# Mutating a minibinder against a DUF4340 domain-containing protein

The target is a DUF4340 domain-containing protein from a Deltaproteobacteria bacterium.

Target sequence: MTWWRATAYLGLFIGLTAYYVASEPGSGGSAPATPPPHAFLGVTSASVRTVSVQRGAVTLEAVRDGERWRVERPANVHVPSDLVAALVEQLAELPAVEVVDEHGESAAQFGLEPPEAHVTFMLADGRSVGVALGARNPAQTAAYGRVDGTTRVVLLGLNVLYYENLLTQAARPSNG

Starting binder: MIIKIIIKFLQFIQKLREKLMKKIQKKIQKNKGNKGDDEVTKEFRKFRKFFKLMEKIQIKMAKQLKELAKKMK

Predicted complex (target, then binder):
């Protein structure tokens, strides 16, 4: 009984993937009208030297070590270097985002007071950029976010929460 | 009707991503750094490619939902 629904979802997924690939500017016919990268935070992935991720009492700090990332705090924590890179790229390469509350009046309802998680980038030029991460939207397709020092609440892709959670879960003390 | 179908498809993709996330989380926790950093990294790279593709599809479908809603008015 359920295989018809699974087949329909699989067919829809394959069709949408093919549609996405066919309508994406390809190598042979690219369109120049893509949004500029980095519009959300105004930073490049290469400019980020240090990443700090906090969820509750758990904090992980990673530093760039050549072309790789190394966890500096807590000590003796190992994560794939590509995981830290994925979080950095997810936020730094993000184009302009959808604003859901320009004035931030309902930030607590979005899980931003206090934030459920917080990501801080320390840049090569000495600047710091922080992003508060809150609850997921009702459709479970995006997460609420807010750049430190701003009031607007925006929607972020859920991959930022996934990467942040993988990092903070790895930083949790072992129970035994 | 099409809008509801797209929303349900996005929710299905979301459930699949969460299952895969839990799987890679367990492998990271079991890998205490004693062995197999390359294996966990390779598996994460596969999951990351999948996650990036799903997010791009979600963004494009959300834009198309907005355009469909405008045209239906």
């Amino acid at each position: 009984m359920t295989w018809w629904r699974a087949t329909a979802y699989l067919g829809l997924f394959i069709g949408l993937t093919a549609y996405y690939v066919a309508s994406e500017p390809g190598s042979g016919g690219s369109a120049p009208a893509t949004p500029p990268p980095h519009a959300f935070l105004g930073v490049t992935s290469a400019s980020v030297r240090t990443v700090s991720v906090q969820r509750g009492a758990v904090t992980l700090e990673a530093v760039r070590d050549g072309e790789r990332w190394r966890v500096e705090r807590p000590a003796n924590v190992h994560v794939p270097s590509d995981l830290v890179a994925a979080l950095v790229e997810q936020l730094a390469e993000l184009p302009a985002v959808e604003v859901v509350d320009e004035h931030g009046e309902s930030a607590a309802q979005f899980g931003l007071e206090p934030p459920e998680a917080h990501v801080t980038f320390m840049l090569a030029d000495g600047r710091s950029v922080g992003v508060a991460l809150g609850a997921r939207n009702p459709a479970q397709t995006a997460a609420y976010g807010r750049v430190d020092g701003t009031t607007r609440v925006v929607l972020l892709g859920l991959n930022v929460l996934y990467y942040e959670n993988l990092l903070t879960q790895a930083a949790r003390p072992s129970n035994g | 009707m099409i809008i509801k179908i797209i929303i349900k498809f996005l929710q299905f993709i979301q459930k699949l991503r969460e299952k895969l996330m839990k799987k890679i989380q367990k492998k990271i926790q079991k890998n205490k750094g004693n062995k197999g950093d390359d294996e966990v990294t390779k598996e994460f790279r596969k999951f990351r490619k999948f996650f990036k593709l799903m997010e791009k599809i979600q963004i494009k479908m959300a834009k198309q939902l907005k355009e469909l809603a405008k045209k239906m008015k």

Every structure here, and every verdict on whether a mutation strengthens, weakens or maintains binding, comes from calculation rather than measurement.

## M61L

The binder's Met61, in helix 2, has no lasting contact with the target. With leucine there, the candidate is predicted to bind about as well as the starting design, which remains the incumbent. Leu61 finds no steady partner either.

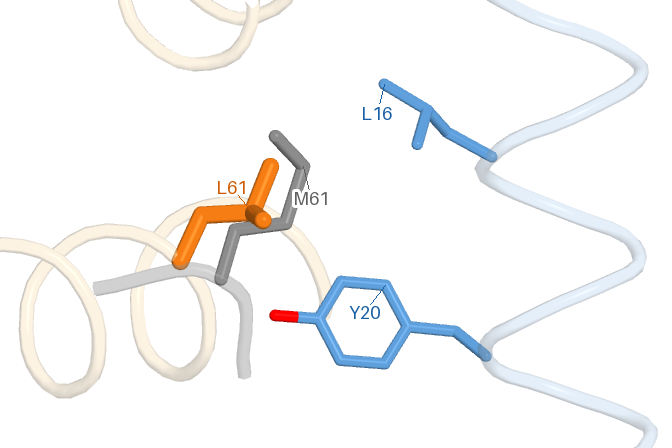
M61L near the target's Leu16 and Tyr20, with the old side chain gray, the new one orange and target residues blue. Only one of the repeated predictions is pictured each time, with dashes for its possible hydrogen bonds; the text goes by what most predictions agree on, which may be fewer bonds.

## F44K

Phe44, in helix 2, rests against the target's Asp82, Leu83, Ala86 and Tyr163. Lysine is strongly disfavored by the calculation and is discarded. The binder can no longer be placed with confidence, so its contacts are unknown. Putting a charge into this largely nonpolar patch is probably costly, even with Asp82 nearby.

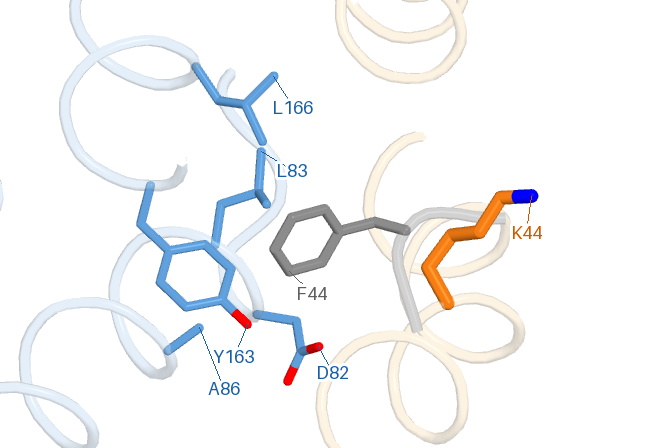
F44K with the target's Asp82, Leu83, Ala86, Tyr163 and Leu166.

## K52D

Lys52, in helix 2, only grazes the target's Asn159. The aspartate candidate comes out ahead in the prediction and becomes the incumbent. Asp52 hydrogen-bonds to the target's Asn159 and Tyr163, while the binder's Phe51 gains contact with target Tyr162 and its Glu55 bonds to the backbone of target Leu158. A short hydrogen-bond acceptor seems to suit this spot better than a long, flexible cation.

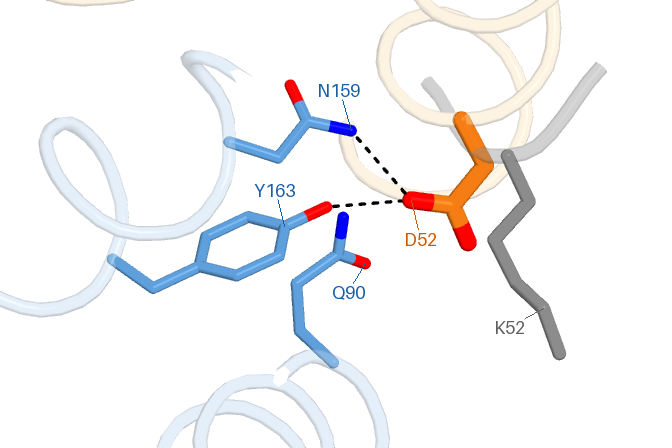
K52D with the target's Gln90, Asn159 and Tyr163.

## F44E

In the incumbent, Phe44 lies against the target's Pro80, Asp82, Leu83, Ala86 and Tyr163. Glutamate is predicted to bind worse and is not kept. It still touches Leu83 and hydrogen-bonds to Tyr163, but gives up Pro80 and Ala86 and sits close to the negative Asp82. Lost packing and charge repulsion likely outweigh the added bond.

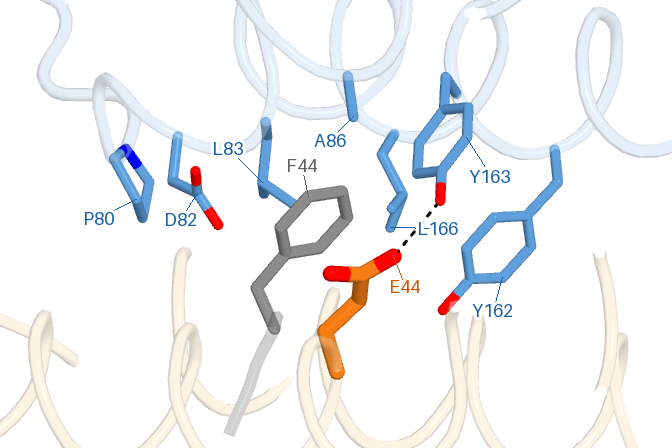
F44E with the target's Pro80, Asp82, Leu83, Ala86 and Tyr163.

## T41L

Thr41, in helix 2, brushes the target's Pro80 and Asp82. The leucine candidate is inferior by the score, so threonine stays. Leu41 presses against Asp82, a poor partner for a hydrocarbon, and the binder's Phe44 loses Pro80. The extra bulk may disturb neighboring packing.

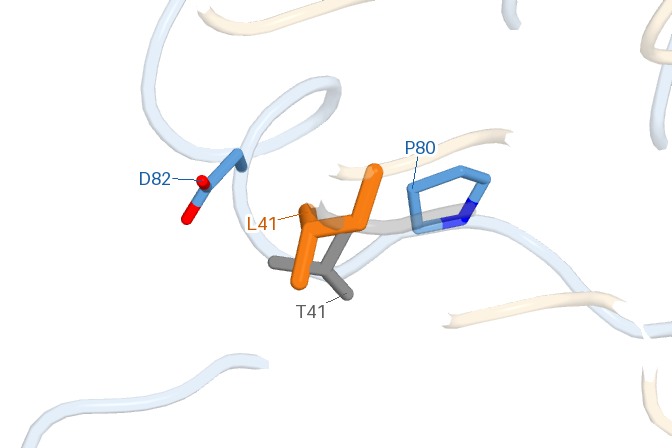
T41L with the target's Pro80 and Asp82.

## E55Q

Glu55, in helix 2, touches the target's Gly157 and Asn159, hydrogen-bonding to Gln90, Asn159 and the backbone of Leu158 and Asn159. Glutamine is predicted to bind far better, and this candidate takes over as incumbent. Gln55 keeps these contacts except the bond to the Asn159 side chain, so they do little to explain the gain. A neutral amide may be cheaper to bury than a carboxylate, and it would avoid repelling the binder's own Asp52.

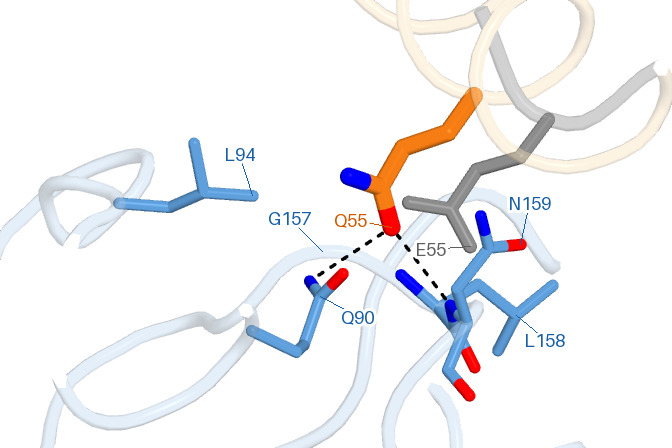
E55Q with the target's Gln90, Gly157, Leu158 and Asn159.

## K32S and F44M

Lys32, in the binder's loop, pairs backbone to backbone with the target's His78, touches Ala170 and bonds to the backbone of Ala170 and Arg172. Phe44 covers the target patch from Pro80 to Ala86, plus Tyr163. The double mutant comes out behind in the prediction and is dropped. Ser32 retains only the His78 pairing, and Met44 reaches neither Ala86 nor Tyr163. Either loss could be responsible.

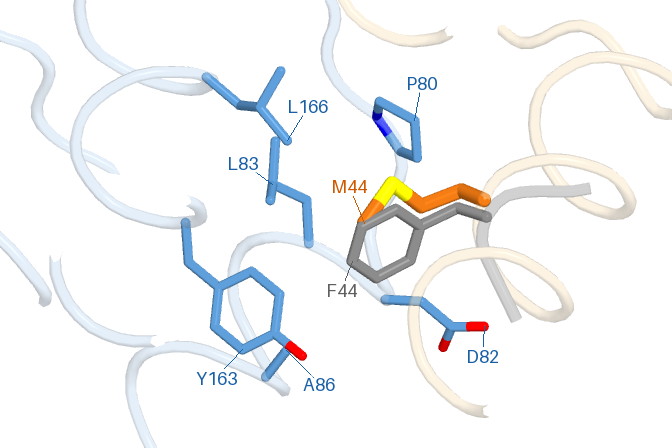
F44M with the target's Pro80, Asp82, Leu83, Ala86 and Tyr163.

## F9L

Phe9, in helix 1, leans on the target's Leu12, Phe13 and Leu16. Leucine leaves predicted binding about level, and the incumbent stands. Leu9 touches only Leu16, suggesting that the ring's wider reach adds little.

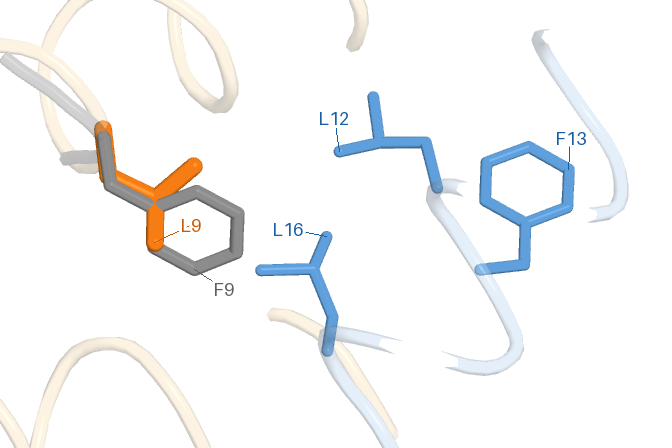
F9L with the target's Leu12, Phe13 and Leu16.

## I28R and Q55E

Ile28, in helix 1, sits against the target's Pro80 and Leu166, while Gln55 bonds to target Gln90 and the backbone of Leu158 and Asn159. The calculation heavily disfavors this candidate, and both mutations are rejected. Arg28 trades its predecessor's partners for Ala170, whereas Glu55 keeps the glutamine's contacts. Undoing E55Q probably contributes to the drop, so the arginine's share is unknown.

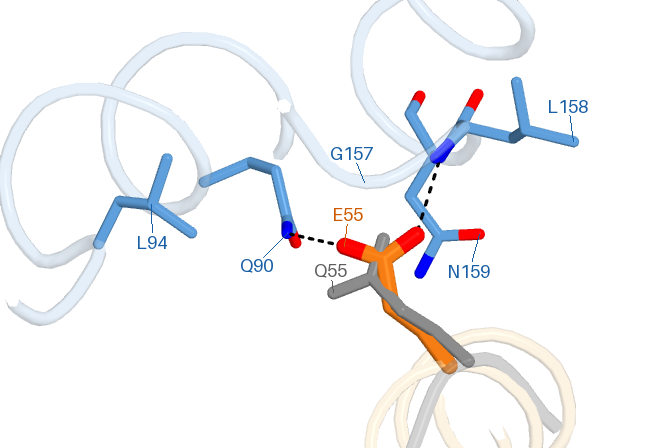
Q55E with the target's Gln90, Gly157, Leu158 and Asn159.

## F51Y and M54L

In helix 2, Phe51 contacts the target's Asn159 and Tyr162 and forms a backbone hydrogen bond to Asn159; Met54 touches target Phe13. The pair is superior by the score, and both mutations enter the incumbent. Tyr51 preserves the same contacts, while Leu54 has no steady partner. In helix 1, Gln14 now meets target Gln140 and Arg17 meets target Leu158. A subtle reseating may help, but neither mutation can be credited alone.

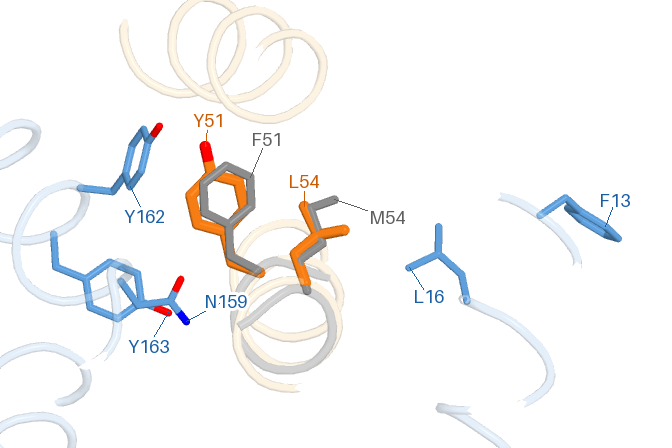
F51Y and M54L with the target's Phe13, Leu16, Asn159, Tyr162 and Tyr163.

## T41D and Q64L

Thr41 still only skims the target's Pro80 and Asp82, and Gln64, further along helix 2, has no stable target contact. The candidate ties with the incumbent in the prediction and is set aside. Asp41 forms a salt bridge with target Arg68 and touches Pro80; Leu64 engages nothing steadily. Salt bridges exposed to water often yield little, which may apply here.

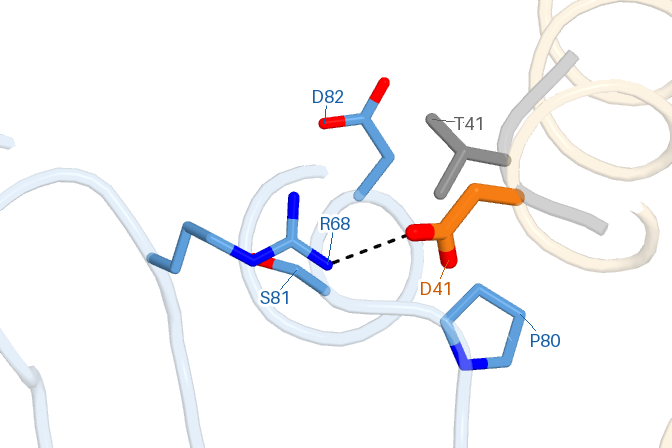
T41D with the target's Arg68, Pro80, Ser81 and Asp82.

## Q25L

Gln25, in helix 1, lies against the target's Gln169. The calculation shows no clear preference for leucine, so glutamine remains. Leu25 keeps Gln169 and adds target Leu166, but that extra nonpolar contact apparently counts for little.

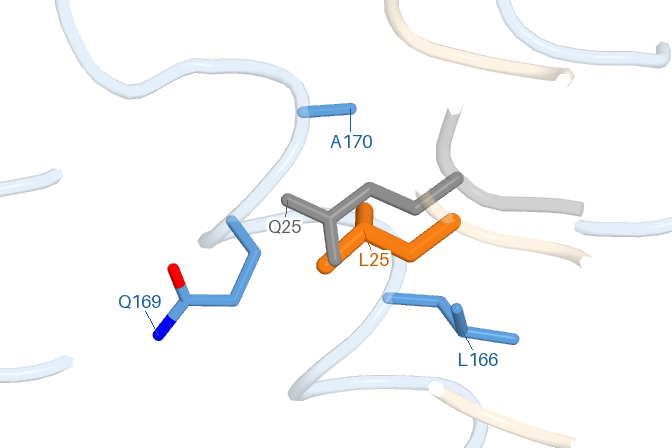
Q25L with the target's Leu166, Gln169 and Ala170.

## M61L

Met61 has no persistent target partner in the present incumbent. Leucine is roughly equal by the score and is not adopted. It too stays out of steady contact, which probably explains the indifference.

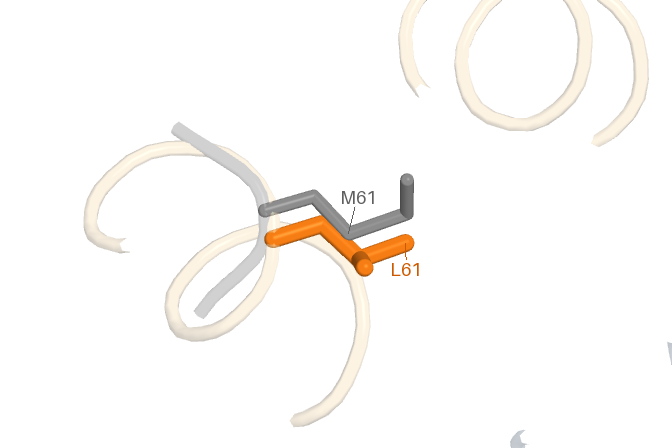
M61L, with no target residue near enough to be drawn.

## I59L

Ile59, in helix 2, contacts Val97 on a target strand. Predicted binding is essentially unchanged with leucine, and the incumbent holds. Leu59 meets the same valine, so either branched shape seems adequate.

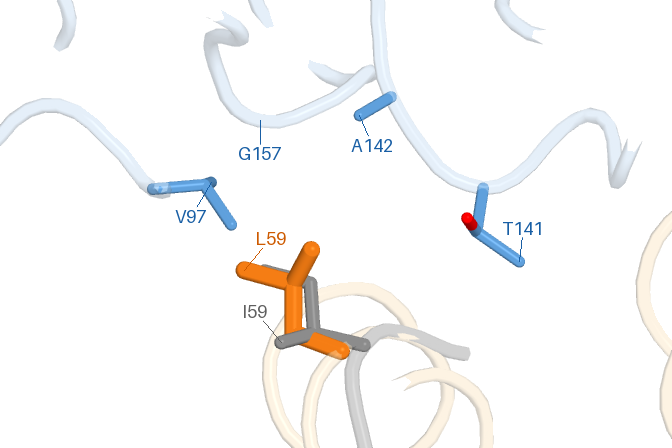
I59L with the target's Val97, Thr141, Ala142 and Gly157.

## Q58E

Gln58, in helix 2, rests on Thr141 in a target loop. Glutamate comes out even in the prediction and is not carried forward. Glu58 keeps that contact. Charge appears to matter far less here than at binder position 55.

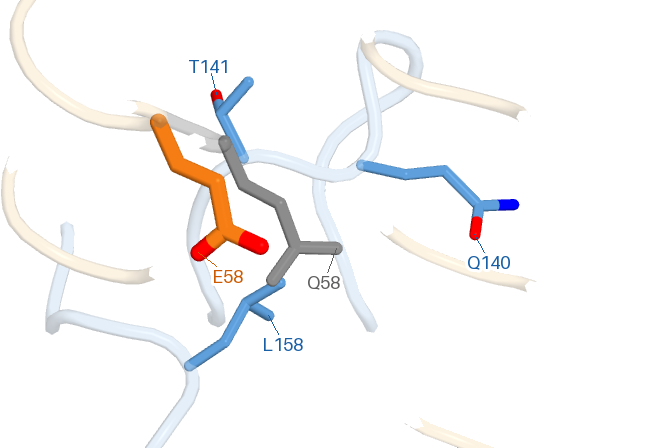
Q58E with the target's Gln140, Thr141 and Leu158.

## F44N

Phe44 continues to span the target's Pro80, Asp82, Leu83, Ala86 and Tyr163. Asparagine is predicted to bind much worse, so phenylalanine stays. Asn44 hydrogen-bonds to Asp82 and touches Leu83 and Tyr163, but loses Pro80 and Ala86, and the binder shifts on the target. A small polar group probably cannot replace the ring's broad nonpolar surface.

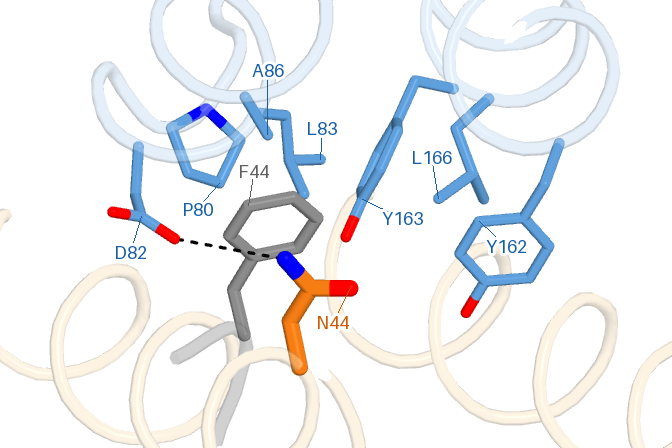
F44N with the target's Pro80, Asp82, Leu83, Ala86 and Tyr163.

## What the target wants from a binder

The best design carries F51Y, K52D, M54L and E55Q. It is predicted to bind far better than the starting design, with a confidently modelled interface.

Final binder: MIIKIIIKFLQFIQKLREKLMKKIQKKIQKNKGNKGDDEVTKEFRKFRKFYDLLQKIQIKMAKQLKELAKKMK

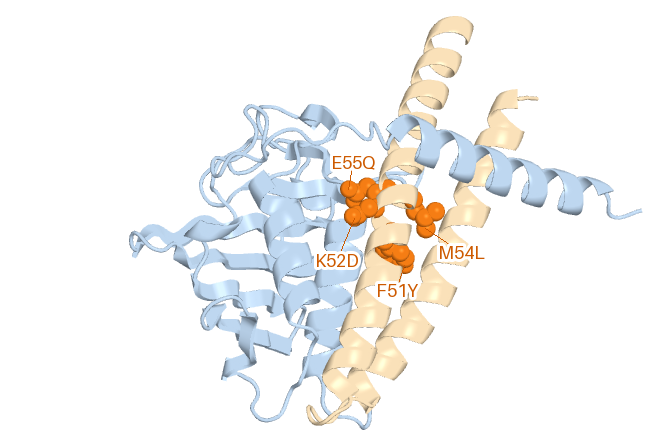
The final complex, with the target pale blue, the binder pale orange and the side chains that differ from the start as orange spheres.

The predictions favor a large aromatic residue at binder position 44, covering the target's Pro80, Leu83, Ala86 and Tyr163. Around target Asn159, they favor aspartate at binder position 52 and neutral glutamine at 55, the latter bonding to Gln90 and the target backbone. Tyrosine at 51, against target Tyr162, and leucine at 54 are favored as a pair.

Other modelled contacts were never varied alone. The binder's Met21, Ile24 and Phe47 gather around target Leu166, and its Ile28 and Val40 flank target Pro80. Salt bridges join binder Glu18, Arg45, Arg48 and Lys66 to target Arg136, Asp82, Glu89 and Glu98, respectively. Binder positions 9, 25, 58, 59 and 61 tolerate the substitutions tried.

The calculations argue against charged or small polar residues at binder position 44, leucine at 41, a return to lysine at 52 and, despite its nearly identical contacts, glutamate at 55.